# Antibody replacements against a Xanthobacter KTSC domain-containing protein

The target is a KTSC domain-containing protein from Xanthobacter: MNALAQPIVPAAEVSATDDVLIHVRFAPNADIFTIDRLPEGQSGKAWFEHLYANASSYYRTFANGRGFFRIPASVFATL

The starting antibody Fv, numbered sequentially along each chain, is: VH: EVKLEESGGGLVQPGGSMKLSCVASGFTFNPLSMNWVRQSPEKGLEWVAEIYFGPYLPGTHYAESVKGRFTISRDDSKSSVYLQMNNLRPEDTGIYYCTRNKQFGMGYWGQGTLVTVSA VL: DIVLTQSPASLAVSLGQRATISCRASESLYEFGDNFLNWFQQKPGQPPKLLIYSASNLASGVPARFSGSGSGTDFSLNIHPMEEDDIAMYFCQQDKEETRTFGGGTKLEIK

The predicted pose of the binder on its target:
């Protein structure tokens, strides 16, 4: 049934599915505003471009500069 | 500071064509996207079309009511966005605004240009 | 398309009192930790002006007497205290989908 409570867990750490979710939001000037799972010391732009170069088939967009990657865990492990 | 100025509206017969222009100033012309929104007494506010500027987003999007008839385009060297409107119908009558996101909503609007489609 | 229903269609409020305008969406506007509902003010002869984005965030330059609340399908715009400058039409708008839609508007007047 649909009574499952949502855990208080960052989206990038949710393991209820085999997928890794990485949300991205572009600022109105087209810069990366936020992006999930950003590696320490790396820019949001570099991280997004790495994901896009290697996993663009998993990328979807929404209105207002929003997008996300839904990447199978086995694929994400190779990135 | 930020200004958007539409032009090109006027009176046109059904089946006719018209091209609207929006000239931007007061910012570096590198928005994430720009939109056309129209307003009429009968239908209120209606989103019409969007053009994205970034390489990682879909290029253009249209309201179902205008698909195949309207084309949004841009000329970055002129800081301009255009709306080519073909096969116009009386239902396309309204004030046409160009808009740009300021934050995560449509925060910059021009003053609008009136399009009247009437026999 | 997501239908937005505003109520009331018209509202008269005394200066200094609270005005409340409601917007109901035909489906949830909540996704990825956000509510994709914006509020606009439009005065006669002017384009719409953004007041609130993402249900509750005050847009830059908008007075603090404006606030937004709600989640999912039910949203409210509050104006307190009501001032003469607030006489206008008010619209909600969703941007959850690429096909944005607007509410039908609420006319706000001084009682």
């Amino acid at each position: 049934m649909n009574a499952l409570a949502q855990p208080i867990v960052p989206a990038a750490e949710v393991s209820a599915t085999d997928d890794v979710l990485i949300h991205v939001r572009f600022a109105p000037n087209a810069d990366i505003f936020t992006i999930d799972r950003l590696p320490e010391g790396q820019s949001g732009k570099a991280w997004f471009e790495h994901l896009y170069a290697n996993a663009s088939s998993y990328y979807r967009t929404f209105a207002n500069g929003r997008g996300f990657f839904r990447i199978p865990a086995s694929v994400f492990a190779t990135l | 500071e930020v200004k958007l100025e539409e032009s090109g509206g006027g009176l046109v017969q059904p089946g006719g064509s018209m091209k609207l222009s929006c000239v931007a100033s007061g910012f570096t012309f590198n928005p994430l996207s720009m939109n056309w929104v129209r307003q009429s007494p009968e239908k209120g506010l209606e989103w019409v079309a969007e053009i994205y500027f970034g390489p990682y987003l879909p290029g253009t999007h249209y309201a179902e009511s205008v698909k195949g008839r309207f084309t949004i385009s841009r000329d970055d060297s002129k800081s301009s966005v255009y709306l080519q409107m073909n096969n116009l119908r009386p239902e396309d009558t309204g004030i046409y605004y160009c808009t740009r996101n300021k934050q995560f909503g449509m925060g910059y609007w021009g003053q609008g240009t009136l399009v009247t489609v009437s026999a | 398309d997501i239908v937005l229903t505003q109520s009331p269609a018209s509202l008269a409020v005394s200066l200094g009192q609270r005005a409340t305008i409601s917007c109901r969406a035909s489906e949830s506007l909540y996704e990825f930790g956000d509510n994709f509902l914006n509020w606009f003010q439009q005065k006669p002869g002017q384009p719409p002006k953004l007041l609130i984005y993402s249900a509750s965030n005050l847009a830059s330059g908008v007075p603090a007497r404006f606030s937004g609340s709600g989640s999912g399908t039910d949203f409210s715009l509050n104006i307190h205290p009501m001032e003469e400058d607030d006489i206008a039409m008010y619209f909600c708008q969703q941007d959850k989908e690429e096909t944005r839609t607007f509410g039908g508007g609420t006319k706000l007047e001084i009682k």

Every complex described here is a model, and every binding outcome is a prediction, not a measurement.

## Light F32M

Light F32M ranks lower than the starting design. In CDR-L1, Phe32 rests against target His23 and Phe62. The mutant cannot be placed on the target with confidence, so its contacts are unknown. A flexible methionine may be a poor substitute for a flat ring here.

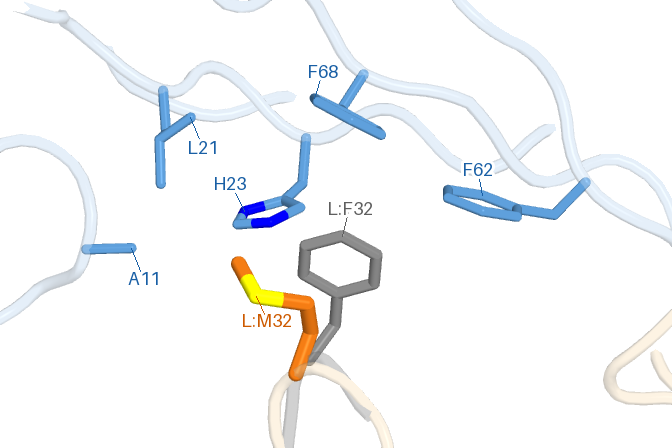
Light F32M laid onto the earlier design's pose near target His23 and Phe62, with the old side chain gray, the new one orange and target residues blue. Each close-up shows one of several predicted models, with close polar atoms joined by dashes; the description keeps to bonds found in a majority of the models.

## Heavy Y52F + Y56H + F104W

With heavy Y52F + Y56H + F104W, predicted binding is stronger, and this mutant becomes the parent sequence. In CDR-H3, Phe104 lies against target Arg25 and Phe33. Tryptophan keeps these contacts, extends to Ala27 and Pro28, and hydrogen bonds to the Phe26 backbone, something a phenylalanine side chain cannot do.

In CDR-H2, heavy position 52 goes from grazing the target to resting on its Thr61. Heavy His56 stays against target Phe48 and Tyr52 but lacks the old hydrogen bond to Glu49. This mutant alone cannot apportion the gain.

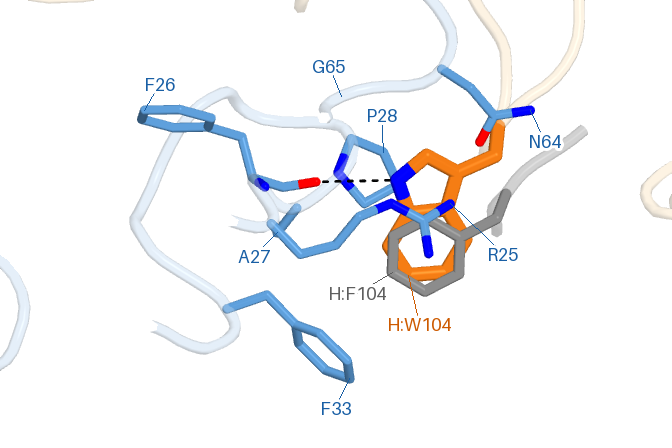
Heavy F104W among target Arg25, Phe26, Ala27, Pro28 and Phe33.

## Heavy Q103G + light N57K

Heavy Q103G + light N57K leaves predicted binding about the same, and neither replacement is kept. Heavy position 103 in CDR-H3 only brushes target Pro28 as either residue, while light position 57 in CDR-L2 makes no lasting contact. There is probably little to gain or lose at either.

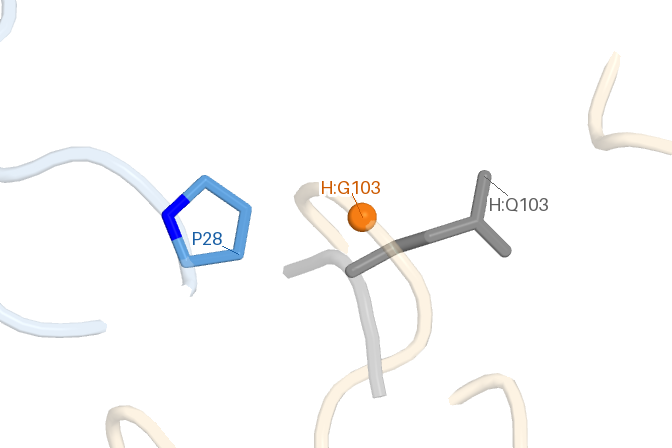
Heavy Q103G near target Pro28.

## Heavy G54P

The modelled interaction gets stronger with heavy G54P, which joins the parent sequence. Gly54 in CDR-H2 hardly reaches target Ala30, whereas proline sits against both Ala30 and Phe26. Its ring adds nonpolar surface and restricts the backbone, and either could help. The gain comes even though heavy Leu32 loses its contact with Ala30 and its backbone hydrogen bond to Pro28.

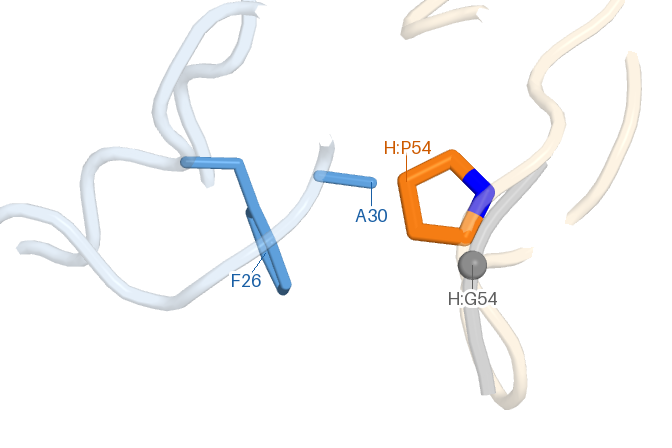
Heavy G54P beside target Phe26 and Ala30.

## Heavy W104F

The predicted effect of heavy W104F is negative, so tryptophan stays. Phenylalanine retains target Arg25, Phe33 and a backbone hydrogen bond to Asn64, but gives up Ala27, Pro28 and the bond to the Phe26 backbone. Heavy Asn101 also loses a hydrogen bond to the Pro28 backbone. This reversal isolates position 104 and suggests that the larger indole ring suits the site.

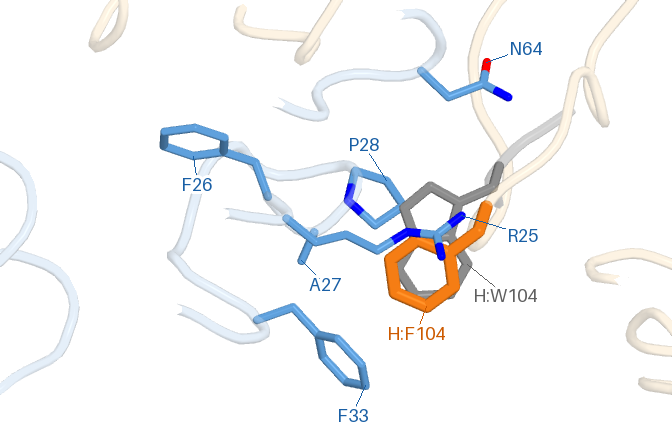
Heavy W104F with target Arg25, Phe26, Ala27, Pro28 and Phe33.

## Heavy P58S

Heavy P58S ranks about level with the parent sequence and is not carried forward. Pro58 in CDR-H2 skims target Tyr52, and serine skims Thr61 instead. Neighboring contacts rearrange with no clear net effect, as might be expected at the edge of an interface.

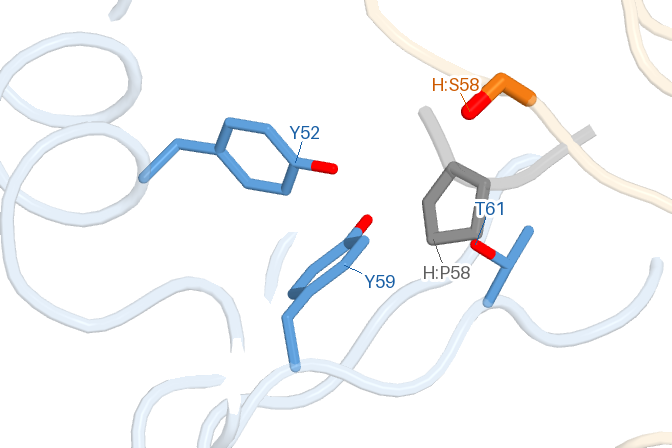
Heavy P58S near target Tyr52, Tyr59 and Thr61.

## Heavy L32M + light F36R

Predicted binding is far weaker for heavy L32M + light F36R, and both are dropped. Light Phe36 in CDR-L1 lies against target Asn64 and Arg66. Arginine there puts a positive charge close to target Arg25 and Arg66, and the antibody moves on the target.

In CDR-H1, heavy Leu32 touches target Pro28 and Gly65, while methionine touches Phe26, Pro28 and Ala30 and bonds to Pro28 through its backbone. Charge repulsion is the likelier culprit, though neither replacement is tested alone.

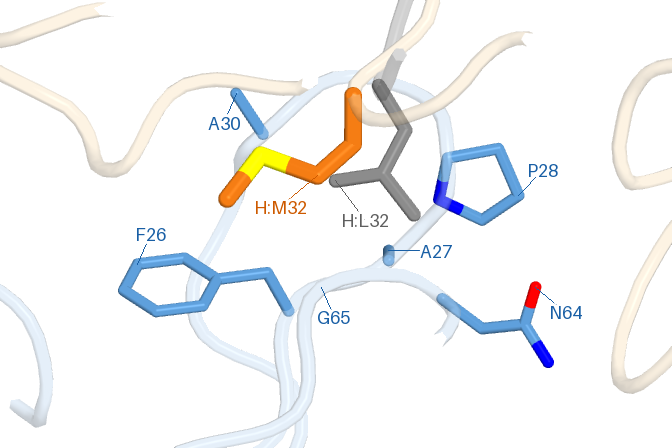
Heavy L32M near target Phe26, Pro28, Ala30 and Gly65.

## Light D95V

Light D95V weakens the modelled interaction, so aspartate remains. Asp95 in CDR-L3 hydrogen bonds to target Asn64. Valine touches Ala63 and Asn64, but its side chain cannot make that bond, and heavy His61 also loses hold of target Thr61. The Asn64 amide appears to prefer a polar partner here.

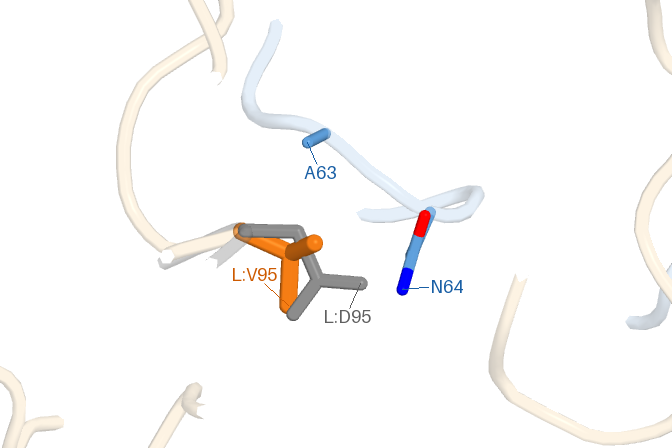
Light D95V beside target Ala63 and Asn64.

## Light E98D

The light E98D mutant ranks lower and is set aside. Glu98 in CDR-L3 leans on target Phe62, whereas aspartate, one methylene shorter, only grazes Thr61, Phe62 and Ala63. Heavy Trp104 and light Asp95 also pack less closely with target Asn64. Since the charge is unchanged, lost packing is the more plausible cause.

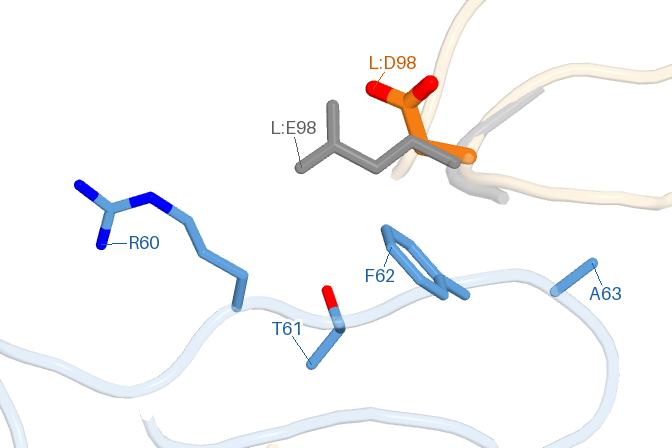
Light E98D near target Thr61, Phe62 and Ala63.

## Light F32H + E98V

For light F32H + E98V the predicted effect is positive, and both enter the parent sequence. Light Phe32 touches target His23 and Phe68 in the preceding model, and histidine keeps only His23. Valine preserves the contact of light position 98 with target Phe62, presenting a nonpolar side chain to that ring.

Elsewhere, heavy Leu32 regains target Phe26, Ala30 and its backbone bond to Pro28, while heavy Pro54 loses Ala30. The contacts do not reveal which replacement matters more.

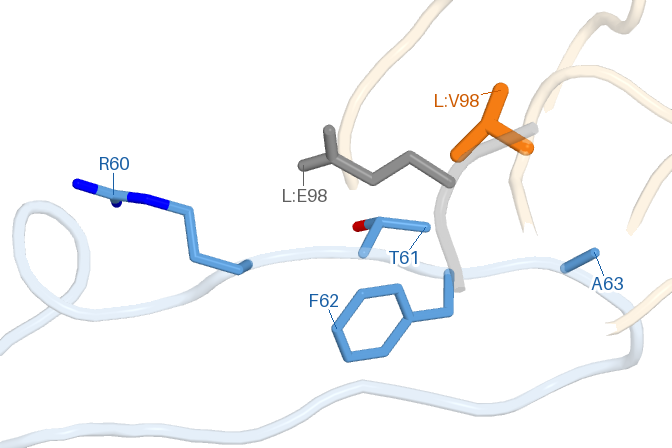
Light E98V beside target Phe62 and its neighbors Arg60, Thr61 and Ala63.

## Heavy L57P + light K96Y

Heavy L57P + light K96Y ranks higher and becomes the parent sequence. In CDR-H2, Leu57 touches target Phe26 and Phe48, while proline settles against target Phe48 and Tyr52. Proline rings often pack well with aromatic faces. Nearby, heavy Pro55 gains target Ala30, and heavy His56 trades target Tyr52 for Phe26 and a hydrogen bond to Tyr59.

Light position 96 in CDR-L3 bonds to target Arg66 through its backbone both before and after. Removing lysine's charge near that arginine could also help, so the credit cannot be assigned.

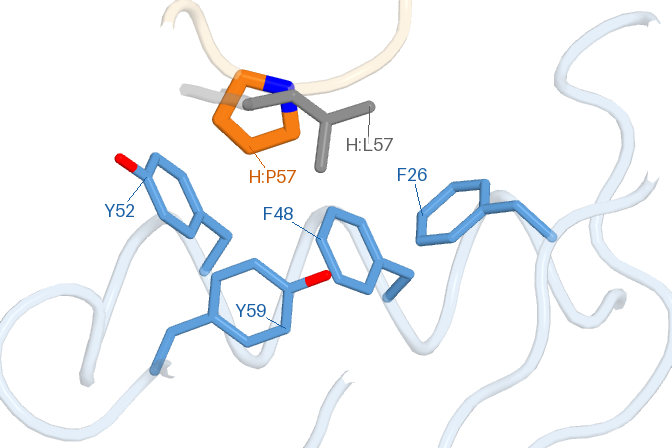
Heavy L57P among target Phe26, Phe48, Tyr52 and Tyr59.

## Heavy S33G + Q103G + light V98E

The modelled interaction gets weaker with heavy S33G + Q103G + light V98E, and none is retained. Heavy position 33 in CDR-H1 has no persistent contact either way, and heavy position 103 still just skims target Pro28. Light Glu98 keeps target Phe62 and adds a salt bridge to Arg60.

However, heavy Leu32 loses target Phe26, Ala30 and its backbone bond to Pro28. A glycine next door may loosen CDR-H1, though that is untested. A new salt bridge does not guarantee a better prediction.

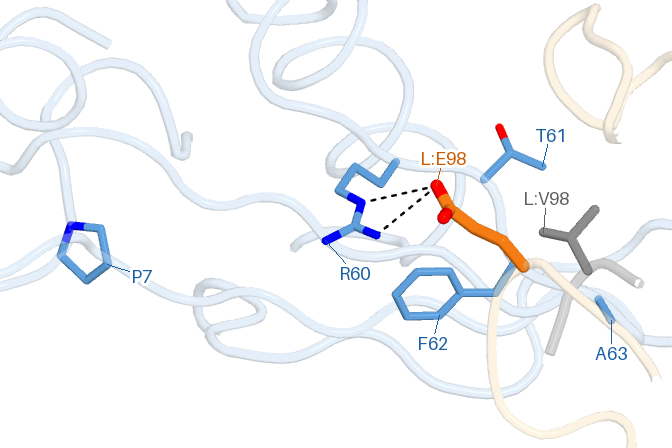
Light V98E near target Arg60 and Phe62.

## Heavy L32P + P57L

Heavy L32P + P57L ranks far lower, leaving the parent sequence unchanged. Heavy Pro32 keeps target Pro28 and Ala30 and adds Asn29, but loses Phe26 and leucine's backbone hydrogen bond to Pro28. Proline has no amide hydrogen to donate and may also distort the loop.

Heavy Leu57 touches target Phe48 and Tyr52, as proline does, plus Tyr59, but heavy His56 loses its bond to Tyr59. Either replacement could contribute to the drop.

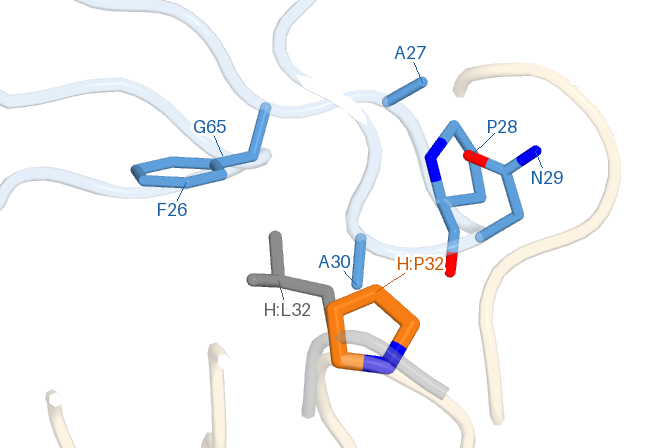
Heavy L32P near target Phe26, Pro28, Asn29 and Ala30.

## Heavy W104Y + light H32Y

Predicted binding is weaker with heavy W104Y + light H32Y, so both are discarded. Heavy Tyr104 still reaches target Arg25, Ala27 and Pro28 and now lies against Asn64, but loses tryptophan's contacts with Phe26 and Phe33. Light Tyr32 keeps target His23 and adds a hydrogen bond to it. Hydrogen bonds from heavy His56 to Tyr59 and heavy Asn101 to Asn64 disappear. The result agrees with a preference for tryptophan at 104, without isolating it.

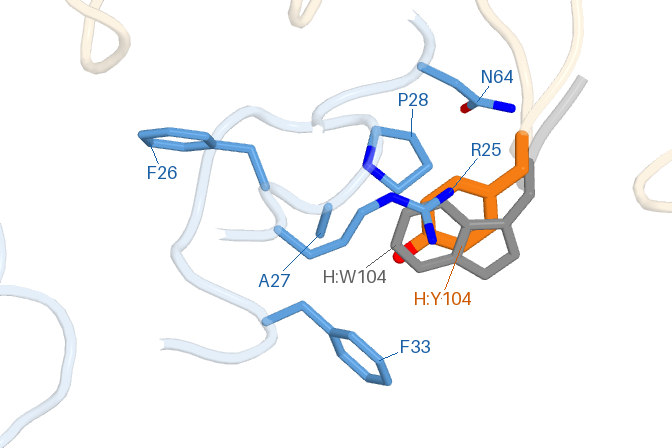
Heavy W104Y among target Arg25, Phe26, Pro28 and Phe33.

## Heavy F29K + F53L

The predicted effect of heavy F29K + F53L is neutral, and the parent sequence stands. Neither Phe29 in CDR-H1 nor Phe53 in CDR-H2 holds a contact with the target. Lysine only brushes target Asn29 and Asp31, and leucine stays clear, which probably explains the indifference.

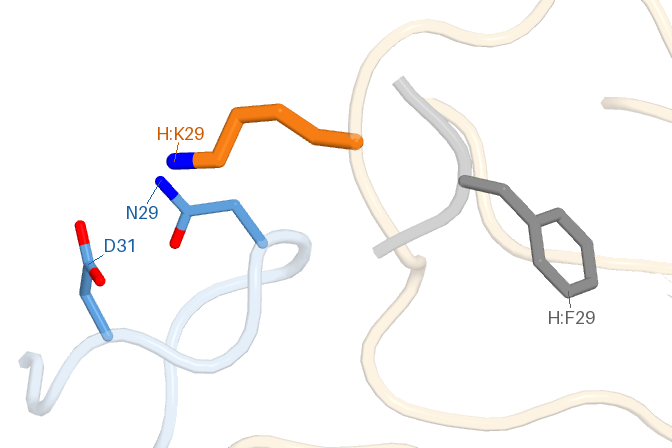
Heavy F29K near target Asn29 and Asp31.

## Heavy F52I + P55A + light E31P

With heavy F52I + P55A + light E31P, the modelled interaction gets much weaker, and the mutant is not kept. Heavy Ile52 loses phenylalanine's contact with target Thr61, and heavy Ala55 scarcely reaches Ala30, where proline fits closely. In CDR-L1, replacing Glu31 with proline removes a salt bridge to target Arg66. The antibody repositions, and hydrogen bonds from heavy His56 and His61 are lost. The damage may well be shared.

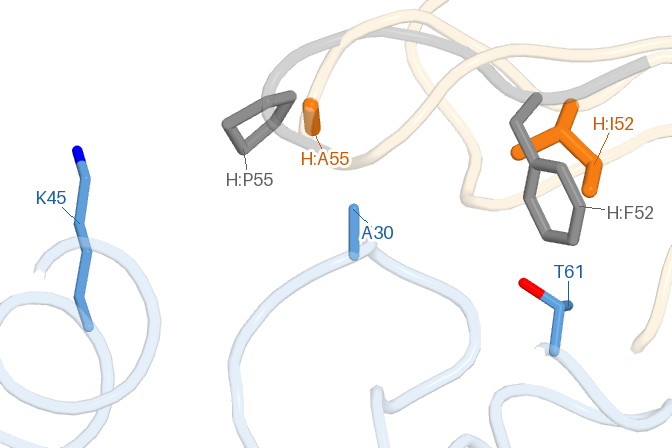
Heavy F52I + P55A with target Ala30, Lys45 and Thr61.

## The resulting design

The best design carries heavy Y52F + G54P + Y56H + L57P + F104W and light F32H + K96Y + E98V. It ranks far higher than the start, and its interface is modelled with confidence.

Its sequence is: VH: EVKLEESGGGLVQPGGSMKLSCVASGFTFNPLSMNWVRQSPEKGLEWVAEIFFPPHPPGTHYAESVKGRFTISRDDSKSSVYLQMNNLRPEDTGIYYCTRNKQWGMGYWGQGTLVTVSA VL: DIVLTQSPASLAVSLGQRATISCRASESLYEHGDNFLNWFQQKPGQPPKLLIYSASNLASGVPARFSGSGSGTDFSLNIHPMEEDDIAMYFCQQDYEVTRTFGGGTKLEIK

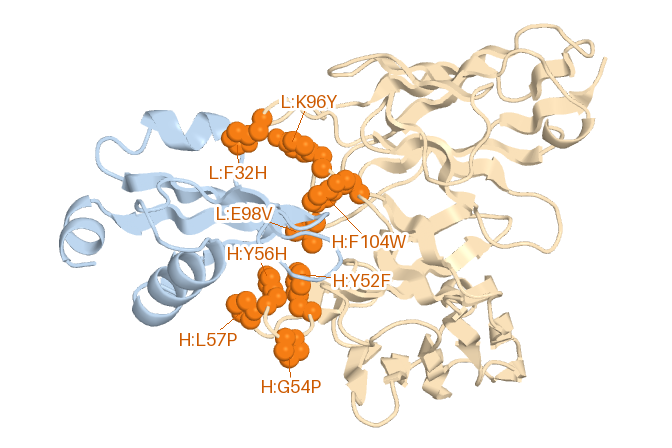
The whole final complex, with the target pale blue, the antibody pale orange and side chains that differ from the start as orange spheres.

## What this target wants from a binder

Around target Arg25 to Pro28 and Phe33, the predictions favor a large aromatic side chain, with tryptophan the best tried at heavy 104. Heavy Leu32 adds nonpolar contact and a backbone hydrogen bond to Pro28.

In CDR-H2 they favor compact rings. Proline at heavy 54 is supported on its own, perhaps through loop shape, since its direct contacts do not persist. Evidence from combined replacements supports Phe52 against target Thr61, Pro55 against Ala30, His56 bonding to Tyr59, and Pro57 against target Phe48 and Tyr52.

Target Arg25 and Arg66 pair with acidic light Asp34 and Glu31, and both lie against light Phe36. Target Asn64 takes polar partners, light Asp95 and heavy Asn101. Light 98 appears to need a side chain that packs against target Phe62, as valine does. Light 32 seems to suit a ring beside target His23, with histidine in the best design.

The predictions argue against smaller rings at heavy 104, valine at light 95, aspartate at light 98 and methionine at light 32. Less directly, they disfavor positive charge at light 36 and proline at heavy 32 or light 31. The replacements tried at heavy 29, 53, 58 and 103 and light 57 appear to offer little.